Q: What surface does the binder cover on this target, dihydrodipicolinate reductase from Alphaproteobacteria?

Target: MLRSLAICGVLMLAALPARAEFATVQDRATFLDLVAGRTLSRPMVTLKVTPDGAISGQGALWQVTGAWTWREGYFCRDLNWGGDALGYDCQVVLARGDTIRFVAERGRGDQAEFKLR

Starting minibinder: MNKFKIEYDNENEFKFSLKVSGLSEELVDKVEKIAILFYKSLKEYYPDVDIYYYLKKTPDSVEIIIKLEDERFKEDQKFIAKMLIHKLNKLNQ

This is the structural model for those sequences.
């Protein structure tokens, strides 16, 4: 369950820790504005997602390679992790600040969160 | 079909383990190789953390214990264990 905190910017000049809701990323251009040129990071995993449809990176000491397309509002990708095919999947993408969330199986499956660096 | 499962120590949230038996000697060796590489990955990613690594093998079984004594990894333990389990379960395919 996502919860949000109100930002009280008008009455307070000091920056407060802000918490916004995750917003669904609805198109390819918005997705690329988030990921292009940045590194997606989570424990032991680093990935790059490039505008040409490539995915590259590392999970533990195993290389990640793959491809992606944007289809009907989904991030659809195929990945290989150190020789293991991870399977084609289309995912819902959400973002909150520098956090990006992918939800497998068109939003019905497991989620993975990365920090954008 | 041999499926690897992670056991978590409820008294120590920074510890997870795997114990599996009924393996061929060849599969035991492959599991050991993956476990060693995974440990090296942990050390590379968490270079300032004391990581306990234990491996016990017999001709037909493997036990692996990994402890990460750092509060930063409490929430990451399950994801890290899932990465290991994925690599191990691919050995049966």
């Amino acid at each position: 369950m996502l919860r949000s905190l109100a930002i009280c910017g008008v009455l307070m000049l000091a920056a407060l820790p802000a918490r916004a809701e995750f917003a669904t990323v609805q198109d390819r251009a918005t997705f690329l504005d988030l990921v292009a040129g940045r590194t997606l990071s989570r424990p032991m995993v680093t990935l790059k997602v490039t505008p040409d449809g490539a995915i590259s990176g590392q999970g533990a000491l195993w290389q990640v390679t793959g491809a992606w397309t944007w289809r009907e509002g989904y991030f659809c990708r195929d990945l290989n992790w150190g020789g293991d095919a991870l399977g084609y999947d289309c995912q819902v993408v959400l973002a909150r600040g520098d956090t990006i969330r992918f939800v497998a199986e068109r939003g019905r499956g497991d989620q993975a969160e990365f920090k954008l660096r | 079909m041999n499926k690897f499962k992670i056991e978590y120590d409820n008294e120590n949230e920074f510890k997870f383990s795997l114990k599996v038996s009924g393996l061929s000697e060849e599969l035991v060796d492959k599991v050991e190789k993956i476990a060693i590489l995974f440990y090296k990955s942990l050390k590379e990613y968490y270079p300032d953390v004391d990581i306990y690594y234990y491996l016990k093998k017999t001709p037909d079984s493997v036990e692996i214990i990994i402890k990460l004594e750092d509060e930063r990894f409490k929430e990451d333990q399950k994801f890290i264990a899932k990465m290991l389990i994925h690599k191990l379960n691919k050995l049966n395919q």

A: Its first and second helices lie across a largely hydrophobic patch of strands and loops, including the target's Pro43, Met44, Leu61, Trp62 and Trp81, with Arg42 and Asp84 adding charge. Every structure and binding effect here is predicted by computation, not measured.

Q: Each step makes replacements in the parent sequence, the best binder so far, and is compared with it. Binder Ser41 touches target Ala60 and hydrogen-bonds to the Leu61 backbone. Is Ser41 to Gly a help, a hindrance or neither?

A: A predicted help, so it enters the parent sequence. Gly only grazes target Met44, Ala60 and Leu61, while binder Ile80 gains Pro43. Removing the side chain may let the helices settle better, outweighing the lost hydrogen bond.

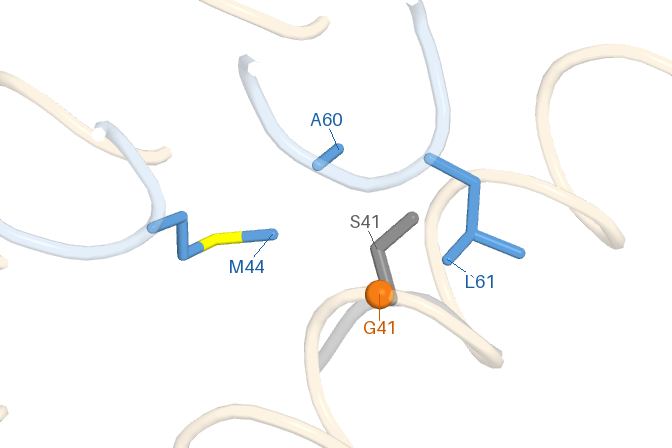
Ser41 to Gly beside Met44, Ala60 and Leu61, with the old side chain gray, the new orange and target residues blue. Throughout, dashed lines are the polar contacts of just the one model drawn; only those that persist from model to model count as bonds in the text.

Q: Phe38 touches target Met44 and Trp62; Phe79 touches Arg42, Pro43 and Val45. Do Phe38 to Ile and Phe79 to Leu make a stronger binder?

A: No, a far weaker one is predicted. Ile keeps only Trp62 and Leu only Arg42, suggesting that smaller side chains cannot span the patch.

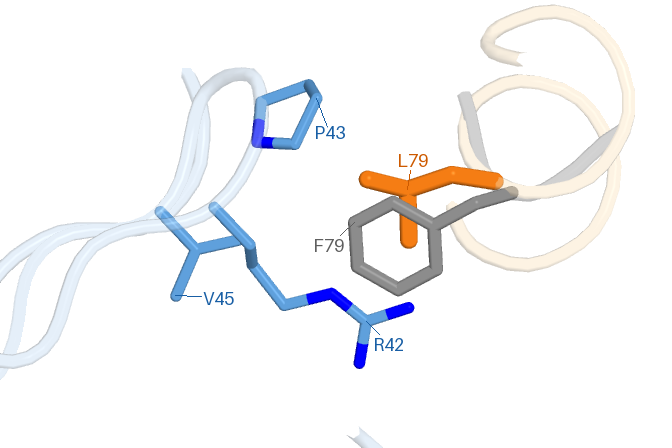
Phe79 to Leu with target Arg42, Pro43 and Val45.

Q: Leu42 touches target Met44, and Met83 covers Met44, Val45, Gly59 and Trp81. Lys87 lies against Trp62 and Trp81 and salt-bridges Asp84. Are Leu42 to Val, Met83 to Phe and Lys87 to Glu likely to hurt?

A: Yes, badly, by prediction, though the binder's placement is too uncertain to read contacts from. Glu might repel Asp84, but any of the three could be responsible.

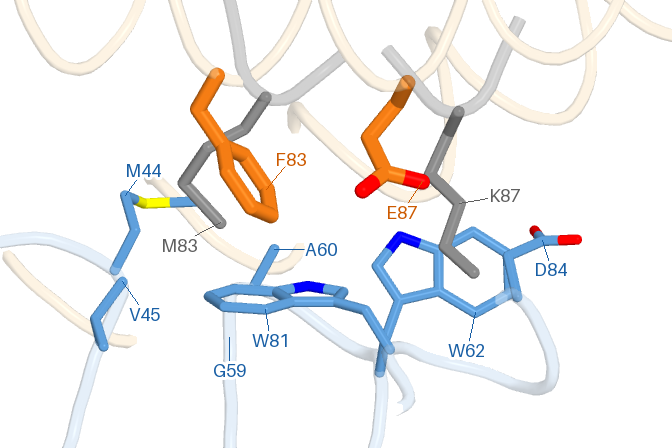
Met83 to Phe and Lys87 to Glu near target Met44, Trp62, Trp81 and Asp84.

Q: What is the verdict on Phe38 to Leu with His86 to Asn? Phe38 meets target Met44 and Trp62, and His86 meets Trp81.

A: A large predicted hindrance. Leu keeps only Met44, Asn merely brushes Asp84, and the binder shifts. Losing ring contacts with both tryptophans may unseat it.

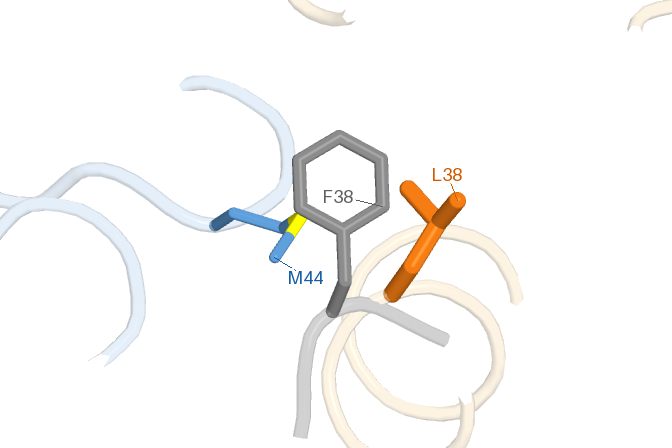
Phe38 to Leu beside target Met44, with the old binder overlaid on the new pose.

Q: Leu37 rests on target Trp62, and Lys90 on Asp84. Is binding stronger with Leu37 to Ile and Lys90 to Ala?

A: Yes, it is predicted to be, and both are carried forward. Ile reaches Leu61 as well as Trp62, while Ala hardly meets Asp84. Ile's branching may suit that hydrophobic pair, though the replacements are not tested separately.

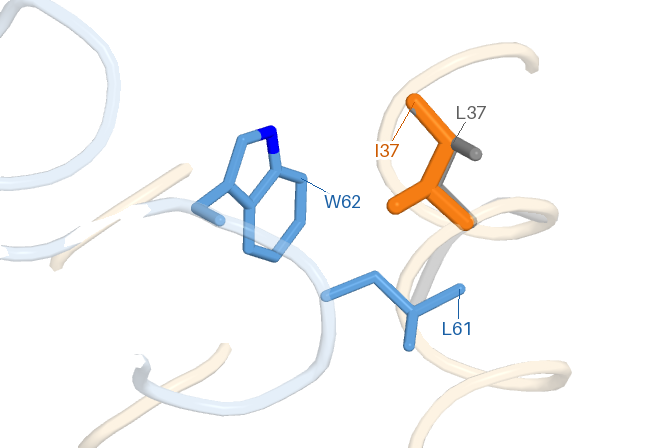
Leu37 to Ile with target Leu61 and Trp62.

Q: Phe38 now spans target Met44, Ala60 and Trp62, and Tyr45 covers Pro43 and Met44. Would Phe38 to Val and Tyr45 to Phe hurt?

A: Yes, the predicted loss is large. Phe45 keeps both partners, but Val reaches only Trp62, probably leaving a gap over Met44.

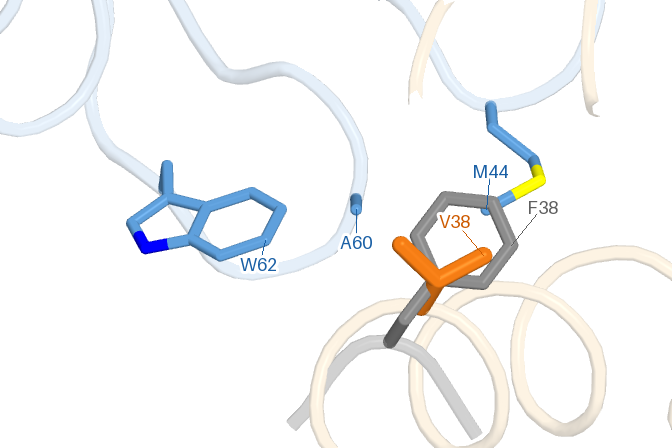
Phe38 to Val with target Met44, Ala60 and Trp62.

Q: Gly41 skims target Met44, Ala60 and Leu61, Tyr45 covers Pro43 and Met44, and Ala90 skims Asp84. Do Gly41 to Ser, Tyr45 to Phe and Ala90 to Lys help or hinder?

A: They hinder predicted binding. Ser regains its hydrogen bond and Lys its Asp84 contact, while Phe trades Pro43 for Ala60. The result fits the earlier preference for Gly, without isolating it.

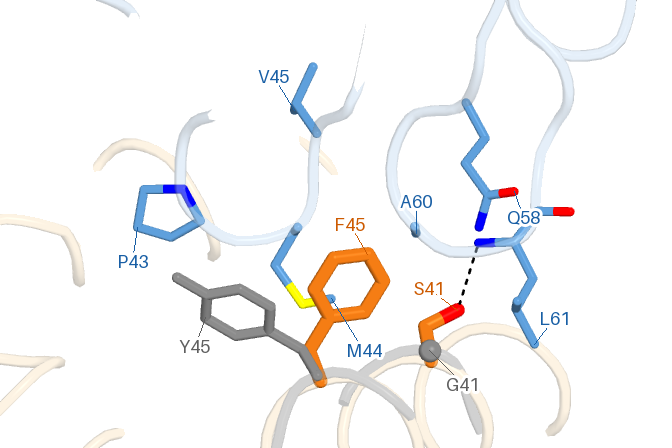
Tyr45 to Phe and Gly41 to Ser near target Pro43, Met44, Ala60 and Leu61.

Q: Glu44 hydrogen-bonds to target Gln58, Asp76 touches Pro43, and Ile80 touches Pro43 and Met44. Do Glu44 to Tyr, Asp76 to Leu and Ile80 to Met strengthen binding?

A: No, it comes out far weaker in the model. Tyr44 moves to Leu61, Leu76 keeps Pro43, and Met80 makes no lasting contact. Binder Tyr45 and Phe79 also leave Pro43, so poorer cover there and the lost Gln58 bond may both matter.

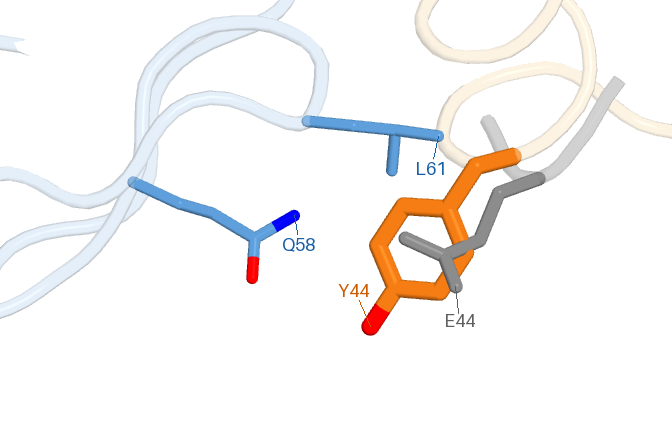
Glu44 to Tyr with target Gln58 and Leu61.

Q: Asp76 and Ile80 share target Pro43, Ile80 also meets Met44, and Ala90 skims Asp84. Is harm likely from Asp76 to Glu, Ile80 to Val and Ala90 to Ile?

A: Yes, binding is expected to weaken. Glu keeps Pro43 and Ile90 meets Asp84, but the shorter Val holds only Met44. Binder Lys87 also loses a hydrogen bond to the Gly82 backbone, which may contribute.

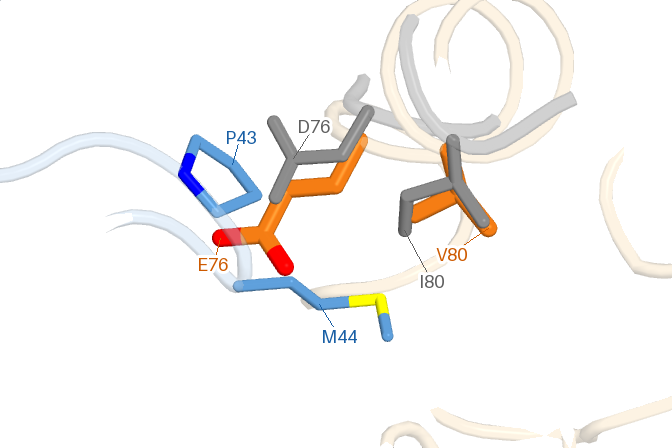
Ile80 to Val and Asp76 to Glu with target Pro43 and Met44.

Q: His86 sits on target Trp81, while Tyr54, in a binder strand, and Asn89 make no consistent contact. What is the verdict on Tyr54 to Asn, His86 to Phe and Asn89 to Asp?

A: A predicted help, and all three join the parent sequence. Phe touches both Trp81 and target Leu86, and binder Ala90 settles against Asp84. A nonpolar ring plausibly suits that pair, though Asn54 and Asp89, still without steady contacts, could act indirectly.

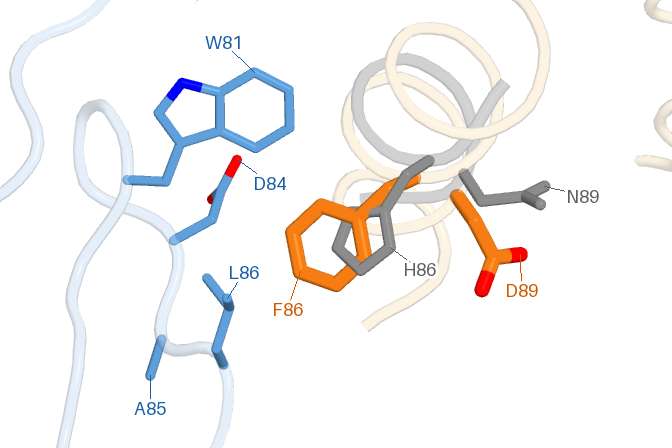
His86 to Phe and Asn89 to Asp near target Trp81, Asp84, Ala85 and Leu86.

Q: Tyr45 covers target Pro43 and Met44; Met83 covers Met44, Val45, Gly59 and Trp81. Is the variant with Tyr45 to Phe and Met83 to Ala stronger?

A: No, far weaker, the prediction says. Phe keeps only Met44 and Ala only Trp81, probably hollowing out the middle of the interface.

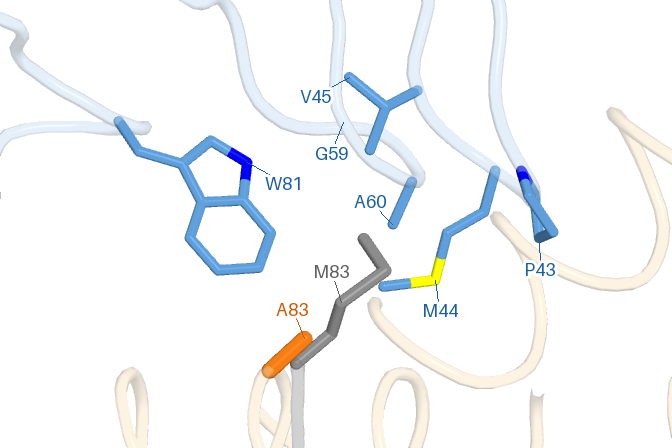
Met83 to Ala with target Met44, Val45, Gly59 and Trp81.

Q: Ile37 touches target Leu61 and Trp62, Ile80 touches Met44, and Phe86 touches Trp81 and Leu86. Would Ile37 to Leu, Ile80 to Leu and Phe86 to His hurt?

A: Yes, predicted binding falls. Leu37 loses Leu61, although Leu80 adds Pro43. His keeps both partners but, being more polar, may suit them less.

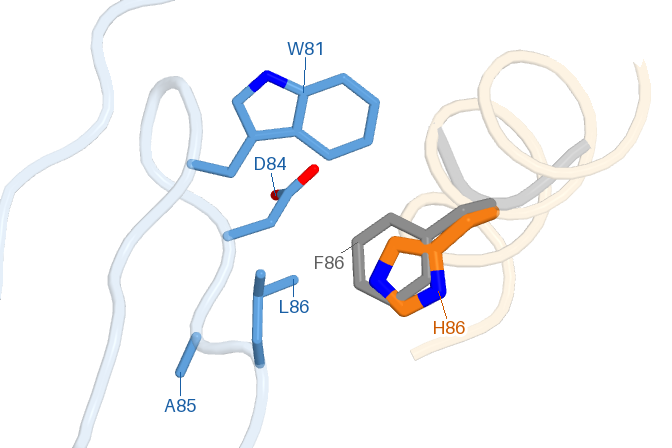
Phe86 to His near target Trp81 and Leu86.

Q: Ile34 meets target Trp62, Ile37 meets Leu61 and Trp62, and Phe86 meets Trp81 and Leu86. Are Ile34 to Met, Ile37 to Phe and Phe86 to Asn a help or a hindrance?

A: A predicted hindrance. Met34 and Phe37 retain the same partners, but Asn only grazes Trp81, making the missing ring the likeliest cause.

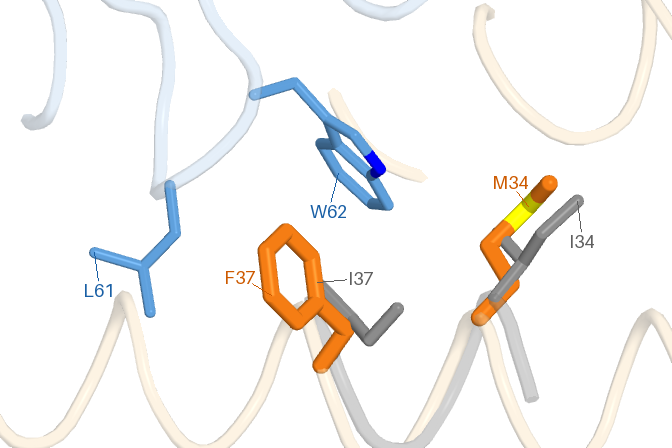
Ile37 to Phe and Ile34 to Met with target Leu61 and Trp62.

Q: Phe79 covers target Arg42, Pro43 and Val45, while Met83 covers Met44, Val45, Gly59 and Trp81. Do Phe79 to Tyr and Met83 to Phe give a stronger binder?

A: No, its computed binding is far weaker. Tyr loses Val45 but hydrogen-bonds to Arg42 and the Pro43 backbone, and Phe83 adds Ala60 and Trp62. These contacts do not explain the drop; perhaps the rigid ring crowds its neighbors, as binder Phe38 loses Ala60.

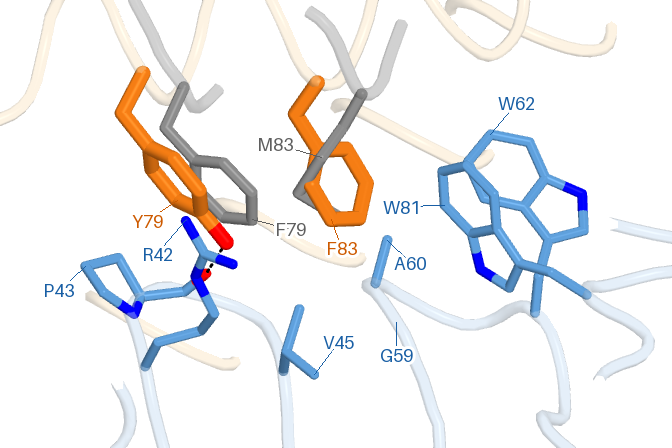
Met83 to Phe and Phe79 to Tyr near target Arg42, Pro43, Val45, Trp62 and Trp81.

Q: Phe38 spans target Met44, Ala60 and Trp62, and Tyr45 covers Pro43 and Met44. Lys87 touches both tryptophans, salt-bridges Asp84 and bonds to the Trp81 and Gly82 backbone. Are Phe38 to Ile, Tyr45 to Val and Lys87 to Arg likely to hurt?

A: Yes, severely, in the model. Ile keeps only Met44 and Val only Pro43, while Arg retains the salt bridge but loses the backbone bonds. Thinner packing and those missing bonds could both contribute.

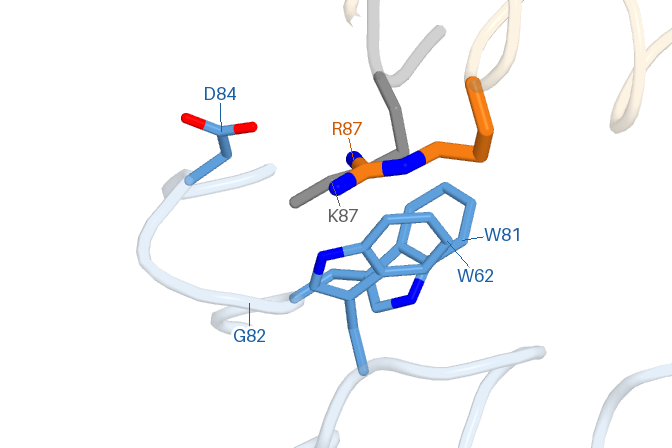
Lys87 to Arg with target Trp62, Trp81, Gly82 and Asp84.

Q: Lys40 brushes target Leu61, Asp76 touches Pro43, and Met83 covers Met44, Val45, Gly59 and Trp81. What is the verdict on Lys40 to Ile, Asp76 to Tyr and Met83 to Leu?

A: A large predicted hindrance. Ile rests on Leu61 and Tyr on Pro43, but Leu83 misses Gly59. Its branched side chain may fit less well than flexible Met.

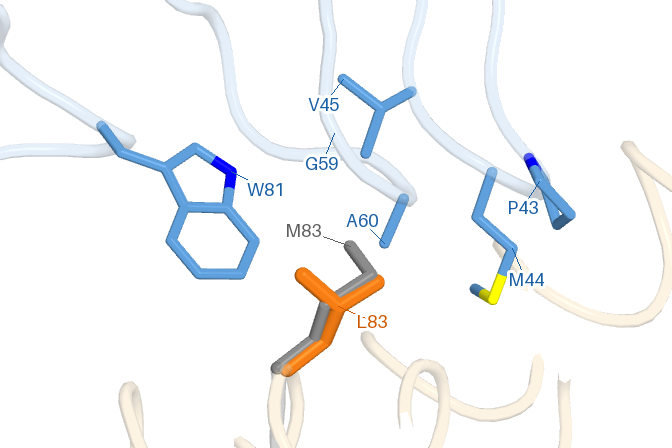
Met83 to Leu with target Met44, Val45, Gly59 and Trp81.

Q: Tyr45 covers target Pro43 and Met44, and Lys87 engages Trp62, Trp81, Gly82 and Asp84. Is binding stronger with Tyr45 to Phe and Lys87 to Arg?

A: No, it is predicted to be far weaker. Both keep their contacts and only binder Ala90 leaves Asp84, so the contacts offer little explanation.

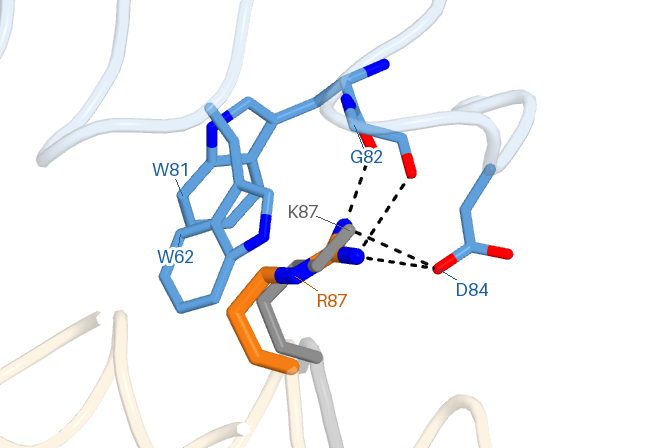
Lys87 to Arg beside target Trp62, Trp81, Gly82 and Asp84.

Q: Tyr45 covers target Pro43 and Met44, Met83 covers Met44, Val45, Gly59 and Trp81, and Phe86 meets Trp81 and Leu86. Would Tyr45 to Ile, Met83 to Tyr and Phe86 to Tyr hurt?

A: Yes, a large loss is expected. Ile trades Pro43 for Ala60, Tyr83 hydrogen-bonds to Arg42 and the Pro43 backbone, and Tyr86 hardly reaches Trp81. The binder shifts, perhaps to accommodate the bulk at 83.

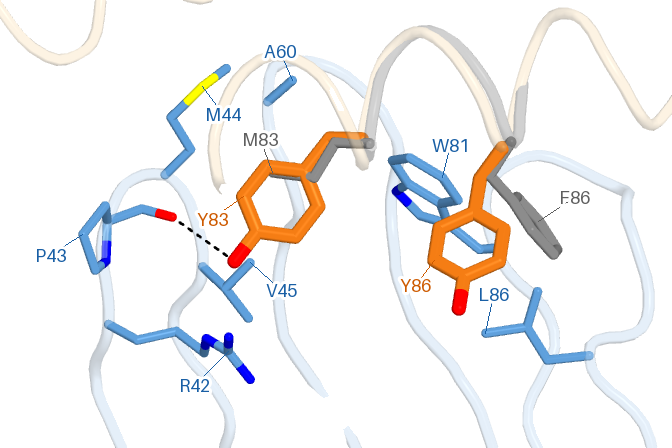
Met83 to Tyr and Phe86 to Tyr near target Arg42, Pro43, Trp81 and Leu86.

Q: Which design is best overall?

A: The one carrying Leu37 to Ile, Ser41 to Gly, Tyr54 to Asn, His86 to Phe, Asn89 to Asp and Lys90 to Ala. It is predicted to bind far better than the start, with a confidently modelled interface.

Final sequence: MNKFKIEYDNENEFKFSLKVSGLSEELVDKVEKIAIIFYKGLKEYYPDVDIYYNLKKTPDSVEIIIKLEDERFKEDQKFIAKMLIFKLDALNQ

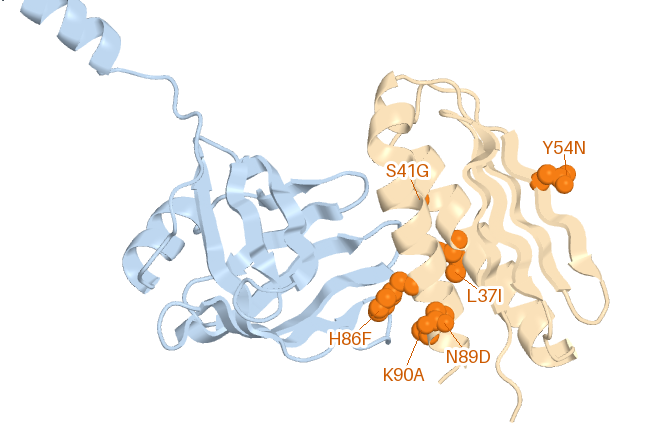
The final complex, target pale blue and binder pale orange, with side chains that differ from the start as orange spheres.

Q: What does this target want from a binder?

A: The predictions favor closely fitted hydrophobic cover. In the first helix, that means Ile37 against target Leu61 and Trp62, Phe38 spanning Met44 and Trp62, tiny Gly41, and Tyr45 over Pro43 and Met44. In the second, it means Phe79 on target Arg42, Pro43 and Val45, Ile80 on Met44, flexible Met83 in the middle, and Phe86 on Trp81 and Leu86. Binder Lys87 and Glu44 supply polar links to Asp84 and Gln58.

The predictions disfavor smaller side chains at binder positions 38 and 79, polar ones at 86, and replacing Tyr45, Met83 or Lys87, even conservatively, although all that evidence comes from combined replacements. Extra hydrogen bonds do not appear to make up for a poorer fit.